# A minibinder against a DUF3299 domain

The starting design is a helical minibinder of 65 residues, modelled against a DUF3299 domain-containing protein from Flavobacteriaceae. None of these binders has been made or assayed, so every structure and binding effect is a prediction.

Target sequence: MGKSFFIFLFVTFICTFTMAQEQLTWRDFADVDFAPVYNEEYGVSFLMPTFGKKIRLFRGKQVSIKGYFLDISGSGEVFLVSQNPMASCFFCGAAGPETIIEVNFKEHPPFRTDQVVTITGVLELNRNNVDHCNYILKEATGELVN

Starting design: QNDEAFQGFQGLPVDIQKFFLENEFKKHYPDSEELAELFKKLDKAPKEEQASVLREIFQEFQKQQ

The two are predicted to dock like this:
């Protein structure tokens, strides 16, 4: 009886730890290099990412990131989490593809642009599809940061 | 030069570029007839031409700055 009880508790304890998420920072997402690659569909070059060794460890894992919520759904219900607020100058050389994450929420988010949120989701690394961000969080949820 | 900054932003999806540039236009250059005409051109452009029109809009922002 005592041995079976300890085995049951040990298994239960292990299972609870396997669901832990990793809290990432924007420095983690900066582990990427870019090179221009011509895209025949658009007739221009886009930046093709080469993801670094460290960020690749999180591919397909549940991660979280704190940032500014951006609602750009006027163009088809697209949501982002950003290192920088909408009020900043995104085009002054401080913002690039590594500072923006596309968010596919499980349910429609209750947030507004420039609220600070923590977004949790499954990390996708997108190298080849120029119509989506390089970083995507799938099956995502979010909460306001107090 | 500003070429690296433009390459960074221009690496974003076309719809995201459009959204940010429209916001910048409305916020800081709402009276620019040149930008207004270029955004009308963008609205009429088929998907495969939109990235090229966005490049024209970027160039116009440089002139305004």
């Amino acid at each position: 009886m005592g041995k079976s009880f300890f085995i049951f508790l040990f298994v239960t304890f292990i299972c609870t730890f396997t669901m832990a998420q990793e809290q990432l920072t924007w420095r983690d997402f900066a582990d990427v290099d870019f090179a221009p690659v011509y895209n025949e569909e658009y007739g221009v070059s886009f930046l093709m990412p080469t993801f670094g060794k460290k960020i690749r460890l999180f591919r397909g894992k549940q991660v979280s990131i704190k940032g500014y919520f951006l609602d750009i759904s006027g163009s088809g219900e697209v949501f982002l989490v950003s290192q920088n607020p909408m009020a900043s100058c995104f085009f002054c050389g401080a913002a690039g593809p590594e500072t923006i994450i596309e968010v596919n929420f499980k349910e429609h988010p209750p947030f507004r642009t420039d609220q600070v949120v923590t977004i949790t989701g499954v990390l996708e690394l997108n190298r080849n599809n120029v119509d989506h961000c390089n970083y995507i969080l799938k099956e995502a949820t979010g909460e306001l940061v107090n | 030069q500003n070429d690296e900054a433009f390459q960074g932003f221009q690496g974003l999806p076309v719809d995201i570029q459009k959204f940010f540039l429209e916001n910048e236009f409305k916020k800081h250059y709402p009276d620019s007839e040149e930008l207004a005409e270029l955004f009308k051109k963008l609205d009429k452009a088929p998907k495969e031409e939109q990235a090229s029109v966005l490049r024209e809009i970027f160039q116009e922002f440089q002139k305004q700055q």

Helix 1 of the binder rests Phe9 against the target's Phe91, and the following loop lays Leu12 against target Pro97 and Ile100. From helix 2, Ile16, Phe19 and Phe20 cover a hydrophobic patch that includes target Leu70, Ile72, Leu80, Met86 and Phe90. On helix 4, Lys47 forms salt bridges with target Glu41 and Asp131, while Ala51 and Arg55 meet target Val44.

All mutations are in the binder. Each variant is compared with its parent, the best design up to that point.

## Helices 1 and 2 and the connecting loop

Problem: What happens on mutating glycine 8 to alanine and lysine 27 to tryptophan?

Solution: The pair is predicted to be harmless, and the parent stays. Like glycine, Ala8 only grazes target Leu47, Gly96 and Pro97. Trp27 gives up lysine's faint contact with target Met86 and Ala87, leaving its large ring without a steady partner.

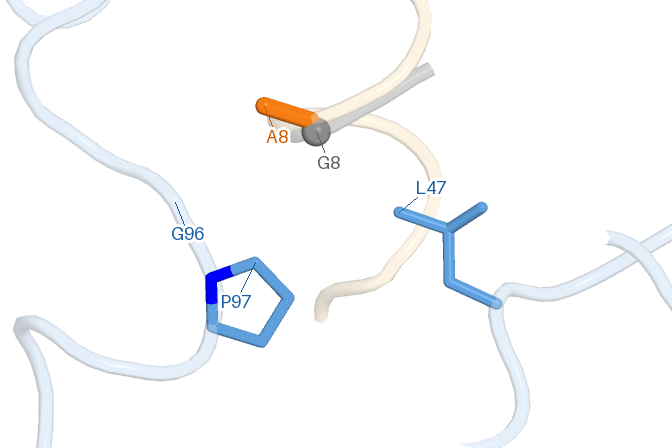
Glycine 8 to alanine, with the old residue gray, the new one orange, and target Leu47, Gly96 and Pro97 blue. Dashes in these pictures mark polar contacts in a single prediction; the text counts only contacts that most of the models share.

Problem: How does leucine 12 to isoleucine fare alongside phenylalanine 19 to proline?

Solution: The modelled interface deteriorates sharply. The binder shifts, position 12 moves from target Pro97 and Ile100 to Val78, and position 19 loses target Ile72 and Met86. Proline cannot donate a backbone hydrogen bond and may distort helix 2, though either mutation could be responsible.

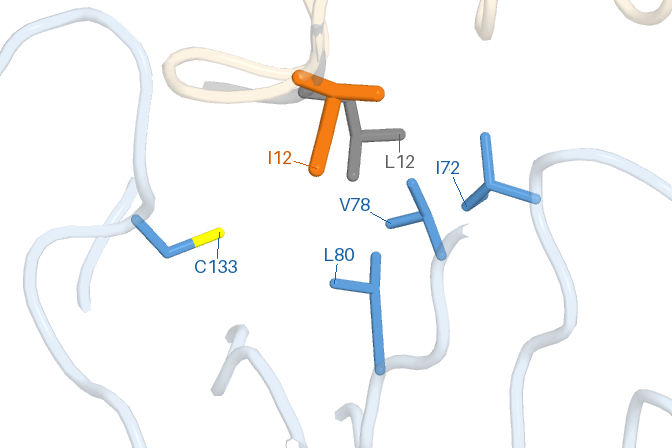
Leucine 12 to isoleucine near target Ile72, Val78 and Leu80, with the old binder overlaid on the new pose.

Problem: What does phenylalanine 19 to glycine do alone?

Solution: Predicted affinity is about the same, and the parent is kept. The ring's contacts with target Ile72 and Met86 almost vanish, but the binder's Phe20 now reaches Ile72, which may compensate.

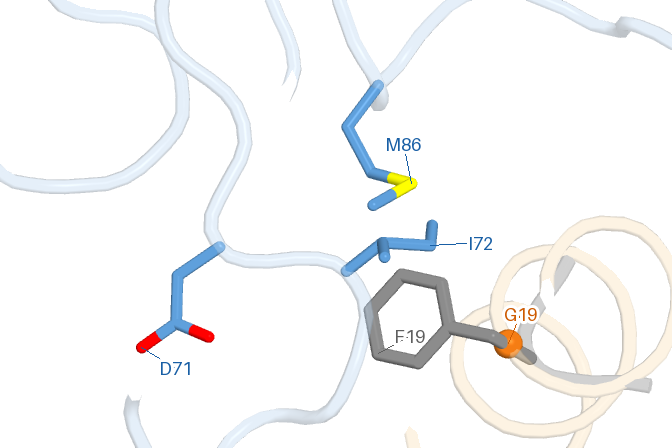
Phenylalanine 19 to glycine beside target Asp71, Ile72 and Met86.

Problem: What follows from glycine 8 to leucine, glutamine 17 to tryptophan, lysine 47 to asparagine and glutamate 48 to tyrosine?

Solution: The result is a predicted loss. Leu8 meets target Gly96 and Tyr48 makes a backbone hydrogen bond with target Glu41, while Trp17 finds no lasting contact. Neutral Asn47 hydrogen-bonds to that same glutamate but cannot keep lysine's salt bridges, one possible cost among several.

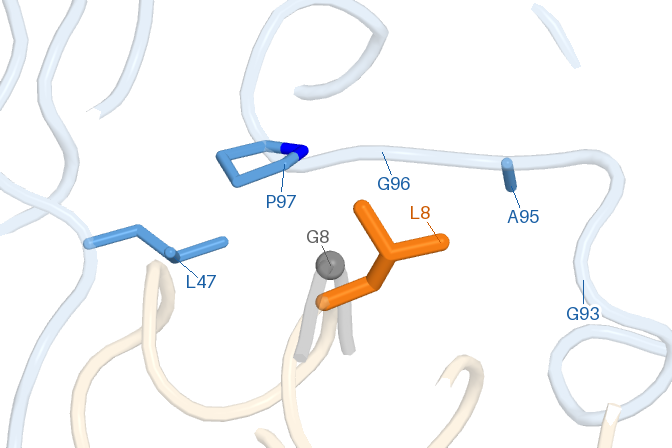
Glycine 8 to leucine near target Leu47, Gly96 and Pro97.

Problem: And phenylalanine 19 to leucine?

Solution: Predicted affinity hardly moves, so the starting design remains the parent. Leu19 keeps target Ile72 and trades Met86 for Ser73 and Val78. An aromatic ring seems dispensable here.

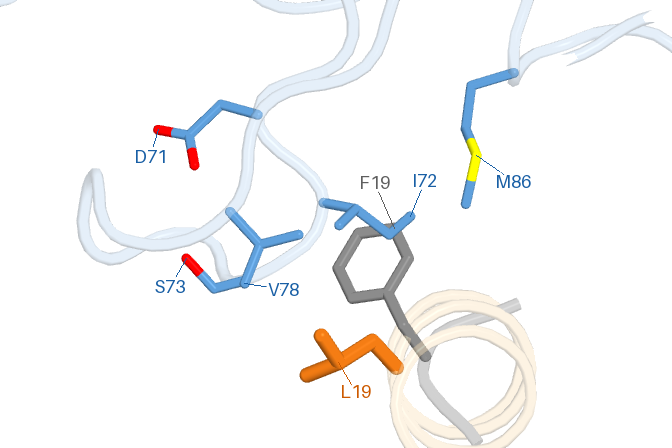
Phenylalanine 19 to leucine among target Ile72, Ser73, Val78 and Met86.

## Around the target's Ile72, Met86 and Phe91

Problem: What is the effect of phenylalanine 9 to leucine with isoleucine 16 to valine?

Solution: The modelled interface improves, and this variant becomes the parent. Leu9 touches target Phe90 as well as Phe91, and Val16 retains target Ile72 and Leu80. The binder's Gln10 and Lys27 gain hydrogen bonds to the backbones of target Leu47 and Ala87, respectively. Smaller hydrophobic side chains may let the helices settle better, but their separate shares are unknown.

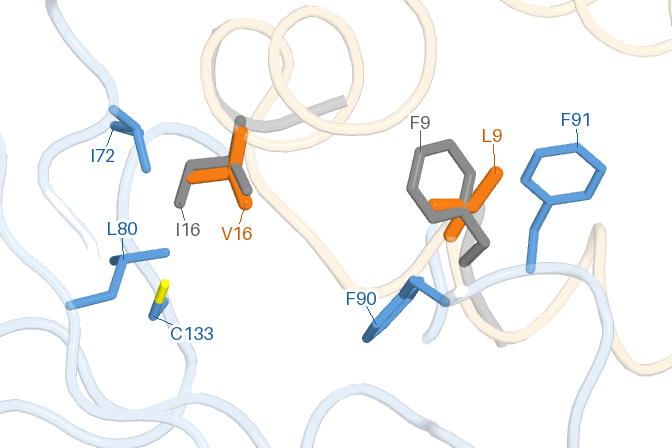
Isoleucine 16 to valine and phenylalanine 9 to leucine, with target Ile72, Leu80, Phe90 and Phe91.

Problem: How does asparagine 23 to histidine compare?

Solution: It is predicted to be neutral and is set aside. His23 lies against target Met86 as asparagine does and adds a hydrogen bond to its backbone, without evident benefit.

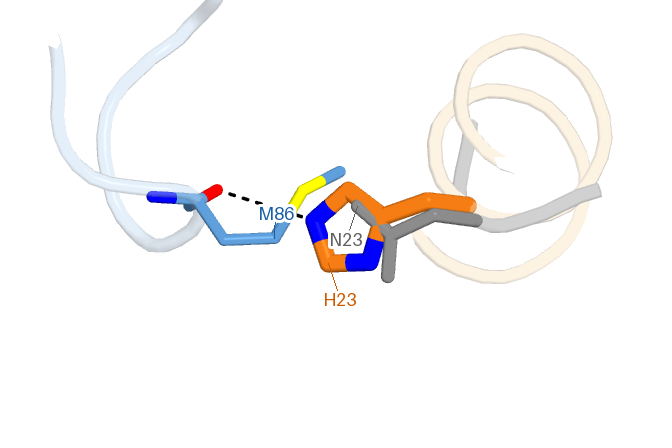
Asparagine 23 to histidine beside target Met86.

Problem: What does phenylalanine 19 to leucine do in this parent?

Solution: Here it is predicted to be harmful. Both side chains touch target Ile72 and Met86, so the contacts offer no explanation. A mutation tolerated in one background can be costly in another.

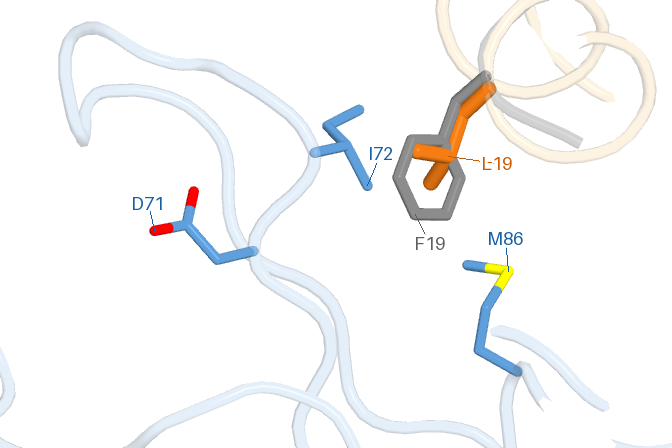
Phenylalanine 19 to leucine with target Asp71, Ile72 and Met86.

Problem: What comes of combining glycine 8 to alanine, phenylalanine 19 to glycine, asparagine 23 to histidine and arginine 55 to glutamine?

Solution: Predicted affinity is higher, and all four pass into the new parent. Ala8 reaches target Phe90, His23 hydrogen-bonds to the backbone of target Met86, and the binder's Phe20 picks up target Ile72 as Gly19 withdraws. Gln55 loses arginine's bond to the backbone of target Ser45. The first three appeared in neutral variants of earlier parents, but the last is never tested alone, so the credit belongs to the set.

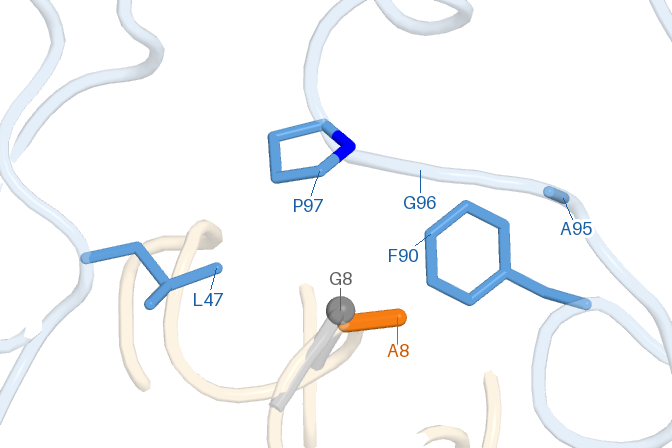
Glycine 8 to alanine near target Phe90, Gly96 and Pro97.

## The target's Val44–Leu47 strand and nearby loops

Problem: What about alanine 5 to tyrosine, glycine 11 to lysine, glutamine 17 to tryptophan and glycine 19 to methionine?

Solution: A large predicted loss follows. In a shifted pose, Lys11 bonds to the backbone of target Gly93 and Ala95, Trp17 meets target Phe91, and Met19 reaches target Ser73 and Val78. Positions 5 and 9 both lose their hold on that phenylalanine. The added bulk may prevent the original seating.

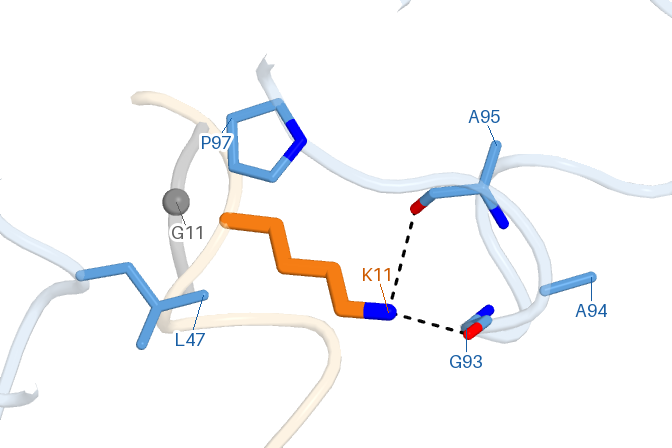
Glycine 11 to lysine near target Gly93, Ala95 and Pro97.

Problem: How does the interface respond to glutamine 10 to isoleucine?

Solution: This is a predicted gain, and the variant takes over as parent. Ile10 gives up a hydrogen bond to the backbone of target Ser45, but keeps the backbone-to-backbone bond with target Leu47 and now nestles against that residue. The binder's Val14 and Phe20 also gain target Phe46 and Phe91, respectively. Covering leucine with a nonpolar neighbor appears to outweigh the lost bond.

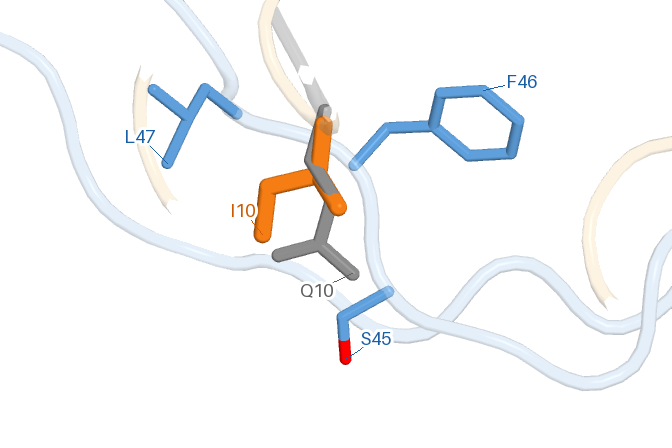
Glutamine 10 to isoleucine along target Ser45, Phe46 and Leu47.

Problem: What results from glutamate 24 to glutamine with alanine 51 to glutamate?

Solution: Predicted affinity is much lower. Gln24 firms up a faint loop contact by meeting target Phe91, but position 51 leaves target Tyr42 and Phe46 for Val44, and Ile10 loses target Leu47. A longer, charged side chain may fit poorly where alanine meets aromatic rings.

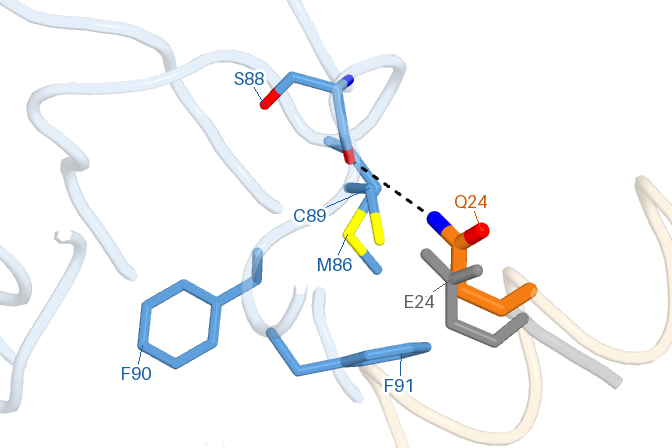
Glutamate 24 to glutamine beside target Ser88, Cys89, Phe90 and Phe91.

Problem: Where do glycine 19 to leucine and glutamate 48 to serine lead?

Solution: The modelled interface deteriorates. Ser48, like glutamate, only brushes target Glu41 and Tyr42. Leu19 gains target Ile72, Ser73 and Val78, while Val16 loses target Ile72 and Leu80, suggesting that one contact comes at another's expense.

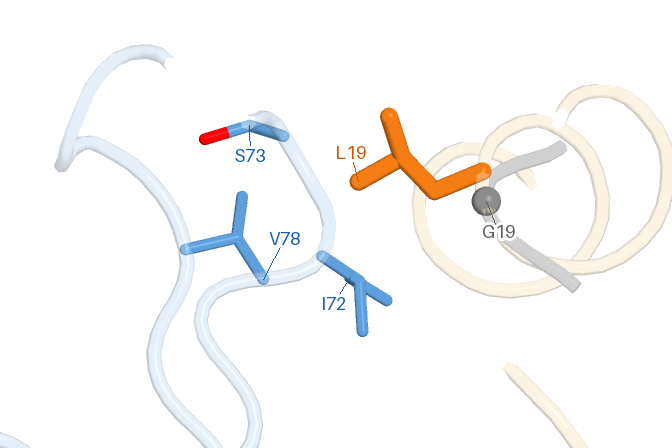
Glycine 19 to leucine with target Ile72, Ser73 and Val78.

## The hydrophobic patch and the target's Leu47

Problem: What is the outcome of alanine 8 to leucine, glycine 11 to glutamine, leucine 12 to methionine and phenylalanine 20 to tyrosine?

Solution: Together they are predicted to be very harmful. The pose shifts as Leu8 and Met12 meet target Phe91 and Gln11 bonds to the backbone of target Leu47. Tyr20 retains target Met86 and Phe91 but loses Leu70, Ile72, Leu80, Phe90 and Ile100. Its hydroxyl may suit this oily site poorly, though the other mutations cloud the cause.

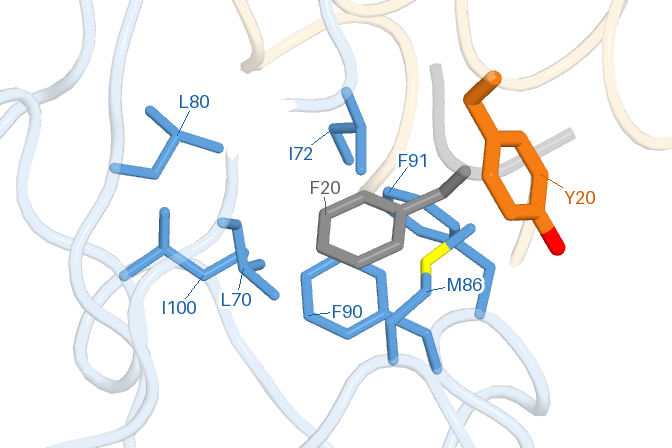
Phenylalanine 20 to tyrosine among target Leu70, Ile72, Met86, Phe90 and Phe91.

Problem: How do glutamine 7 to glutamate, alanine 8 to glycine, valine 16 to isoleucine and histidine 23 to glutamine fare?

Solution: Predicted affinity falls steeply. Glu7 loosens from target Leu47, Gly8 keeps only a trace of contact with target Pro97, and Gln23 lacks histidine's bond to target Met86. Ile16 exchanges target Ile72 for Val78. Several small losses may add up.

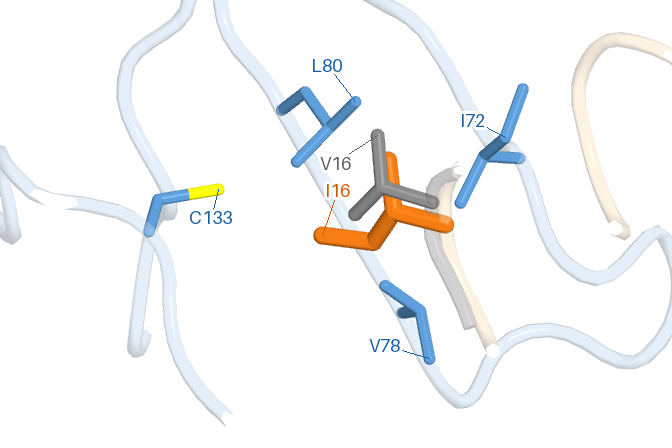
Valine 16 to isoleucine near target Ile72, Val78 and Leu80.

Problem: What about leucine 12 to threonine with alanine 51 to glutamine?

Solution: The modelled interface is far poorer. Thr12 keeps target Phe90 and adds Pro97 and Ile100, but brings a hydroxyl among nonpolar groups. Gln51 leaves target Tyr42 and Phe46 for Val44, and Ile10 loses target Leu47. This echoes the Glu51 variant, hinting that size at position 51 matters even without charge.

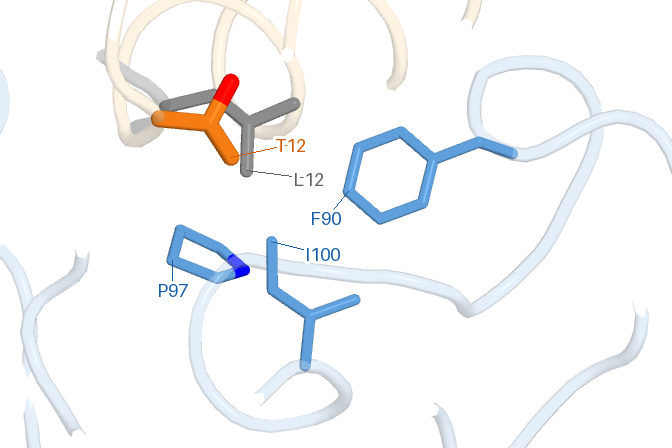
Leucine 12 to threonine with target Phe90, Pro97 and Ile100.

Problem: What happens with proline 13 to aspartate, valine 16 to leucine, phenylalanine 20 to tryptophan and glutamine 55 to glutamate?

Solution: The predicted loss is severe, and the binder cannot be placed reliably, so its new contacts are unknown. Larger residues at 16 and 20 might crowd the hydrophobic patch, and Asp13 puts a negative charge where proline meets target Asp131.

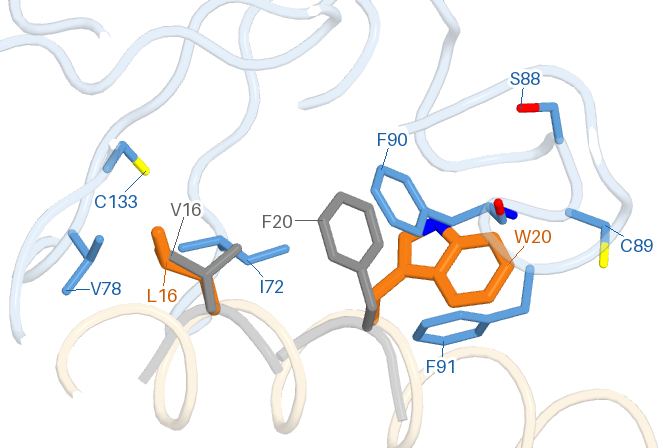
Phenylalanine 20 to tryptophan and valine 16 to leucine, overlaid on the parent's pose near target Ile72, Phe90 and Phe91.

Problem: What is the effect of glutamine 7 to tyrosine with phenylalanine 20 to methionine?

Solution: The modelled interface deteriorates greatly. Tyr7 moves from target Leu47 to Pro36, and Ile10 also loses that leucine. Met20 holds only target Met86 and Phe90, so a flexible chain may fill the patch less well than a phenyl ring.

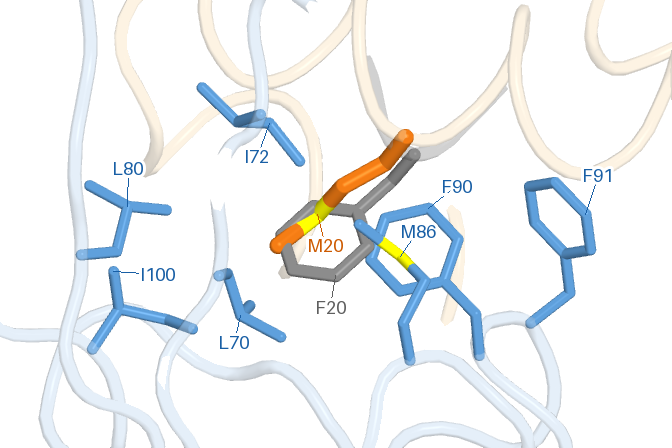
Phenylalanine 20 to methionine among target Leu70, Leu80, Met86 and Phe90.

Problem: What does isoleucine 10 to glutamate do?

Solution: Predicted affinity is lower. The backbone hydrogen bond with target Leu47 survives, but the side-chain packing does not. With glutamine also behind isoleucine, this position appears to prefer a nonpolar residue.

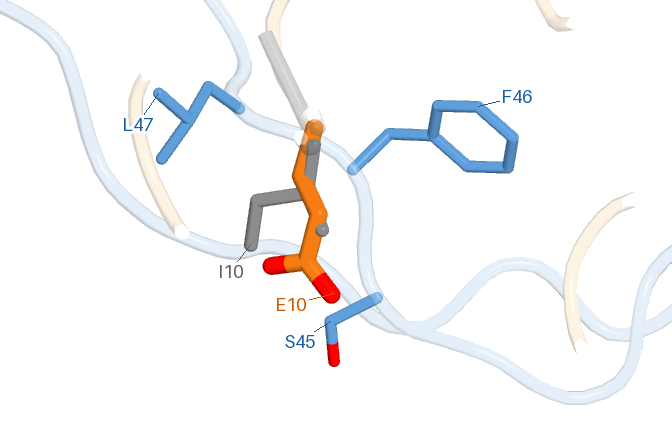
Isoleucine 10 to glutamate along target Ser45, Phe46 and Leu47.

## The whole interface

The best design is the variant that introduces Ile10, which also carries Ala8, Leu9, Val16, Gly19, His23 and Gln55. Its modelled interface is confident, and its predicted affinity is far higher than at the start.

Final design: QNDEAFQALIGLPVDVQKGFLEHEFKKHYPDSEELAELFKKLDKAPKEEQASVLQEIFQEFQKQQ

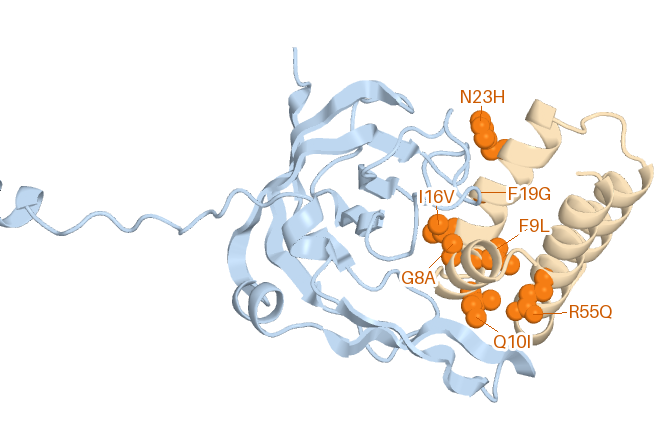
The final complex, with the target pale blue, the binder pale orange and mutated side chains as orange spheres.

The predictions favor a binder that centers Phe20 on the target's Leu70, Ile72, Leu80, Met86, Phe90, Phe91 and Ile100, supported by modest hydrophobic residues: Leu9, Leu12, Pro13 and Val16. The clearest single preference is isoleucine at 10, pairing nonpolar contact with a backbone hydrogen bond at target Leu47. The best model also keeps alanine at 51 against target Tyr42 and Phe46, lysine at 47 beside target Glu41 and Asp131, and His23 and Lys27 bonded to the backbone of target Met86 and Ala87.

The predictions argue against glutamate at 10 and against refilling position 19, where glycine suffices. They also disfavor replacing Leu12 or Phe20 and enlarging positions 8, 11 or 51, although that evidence comes only from combined mutations.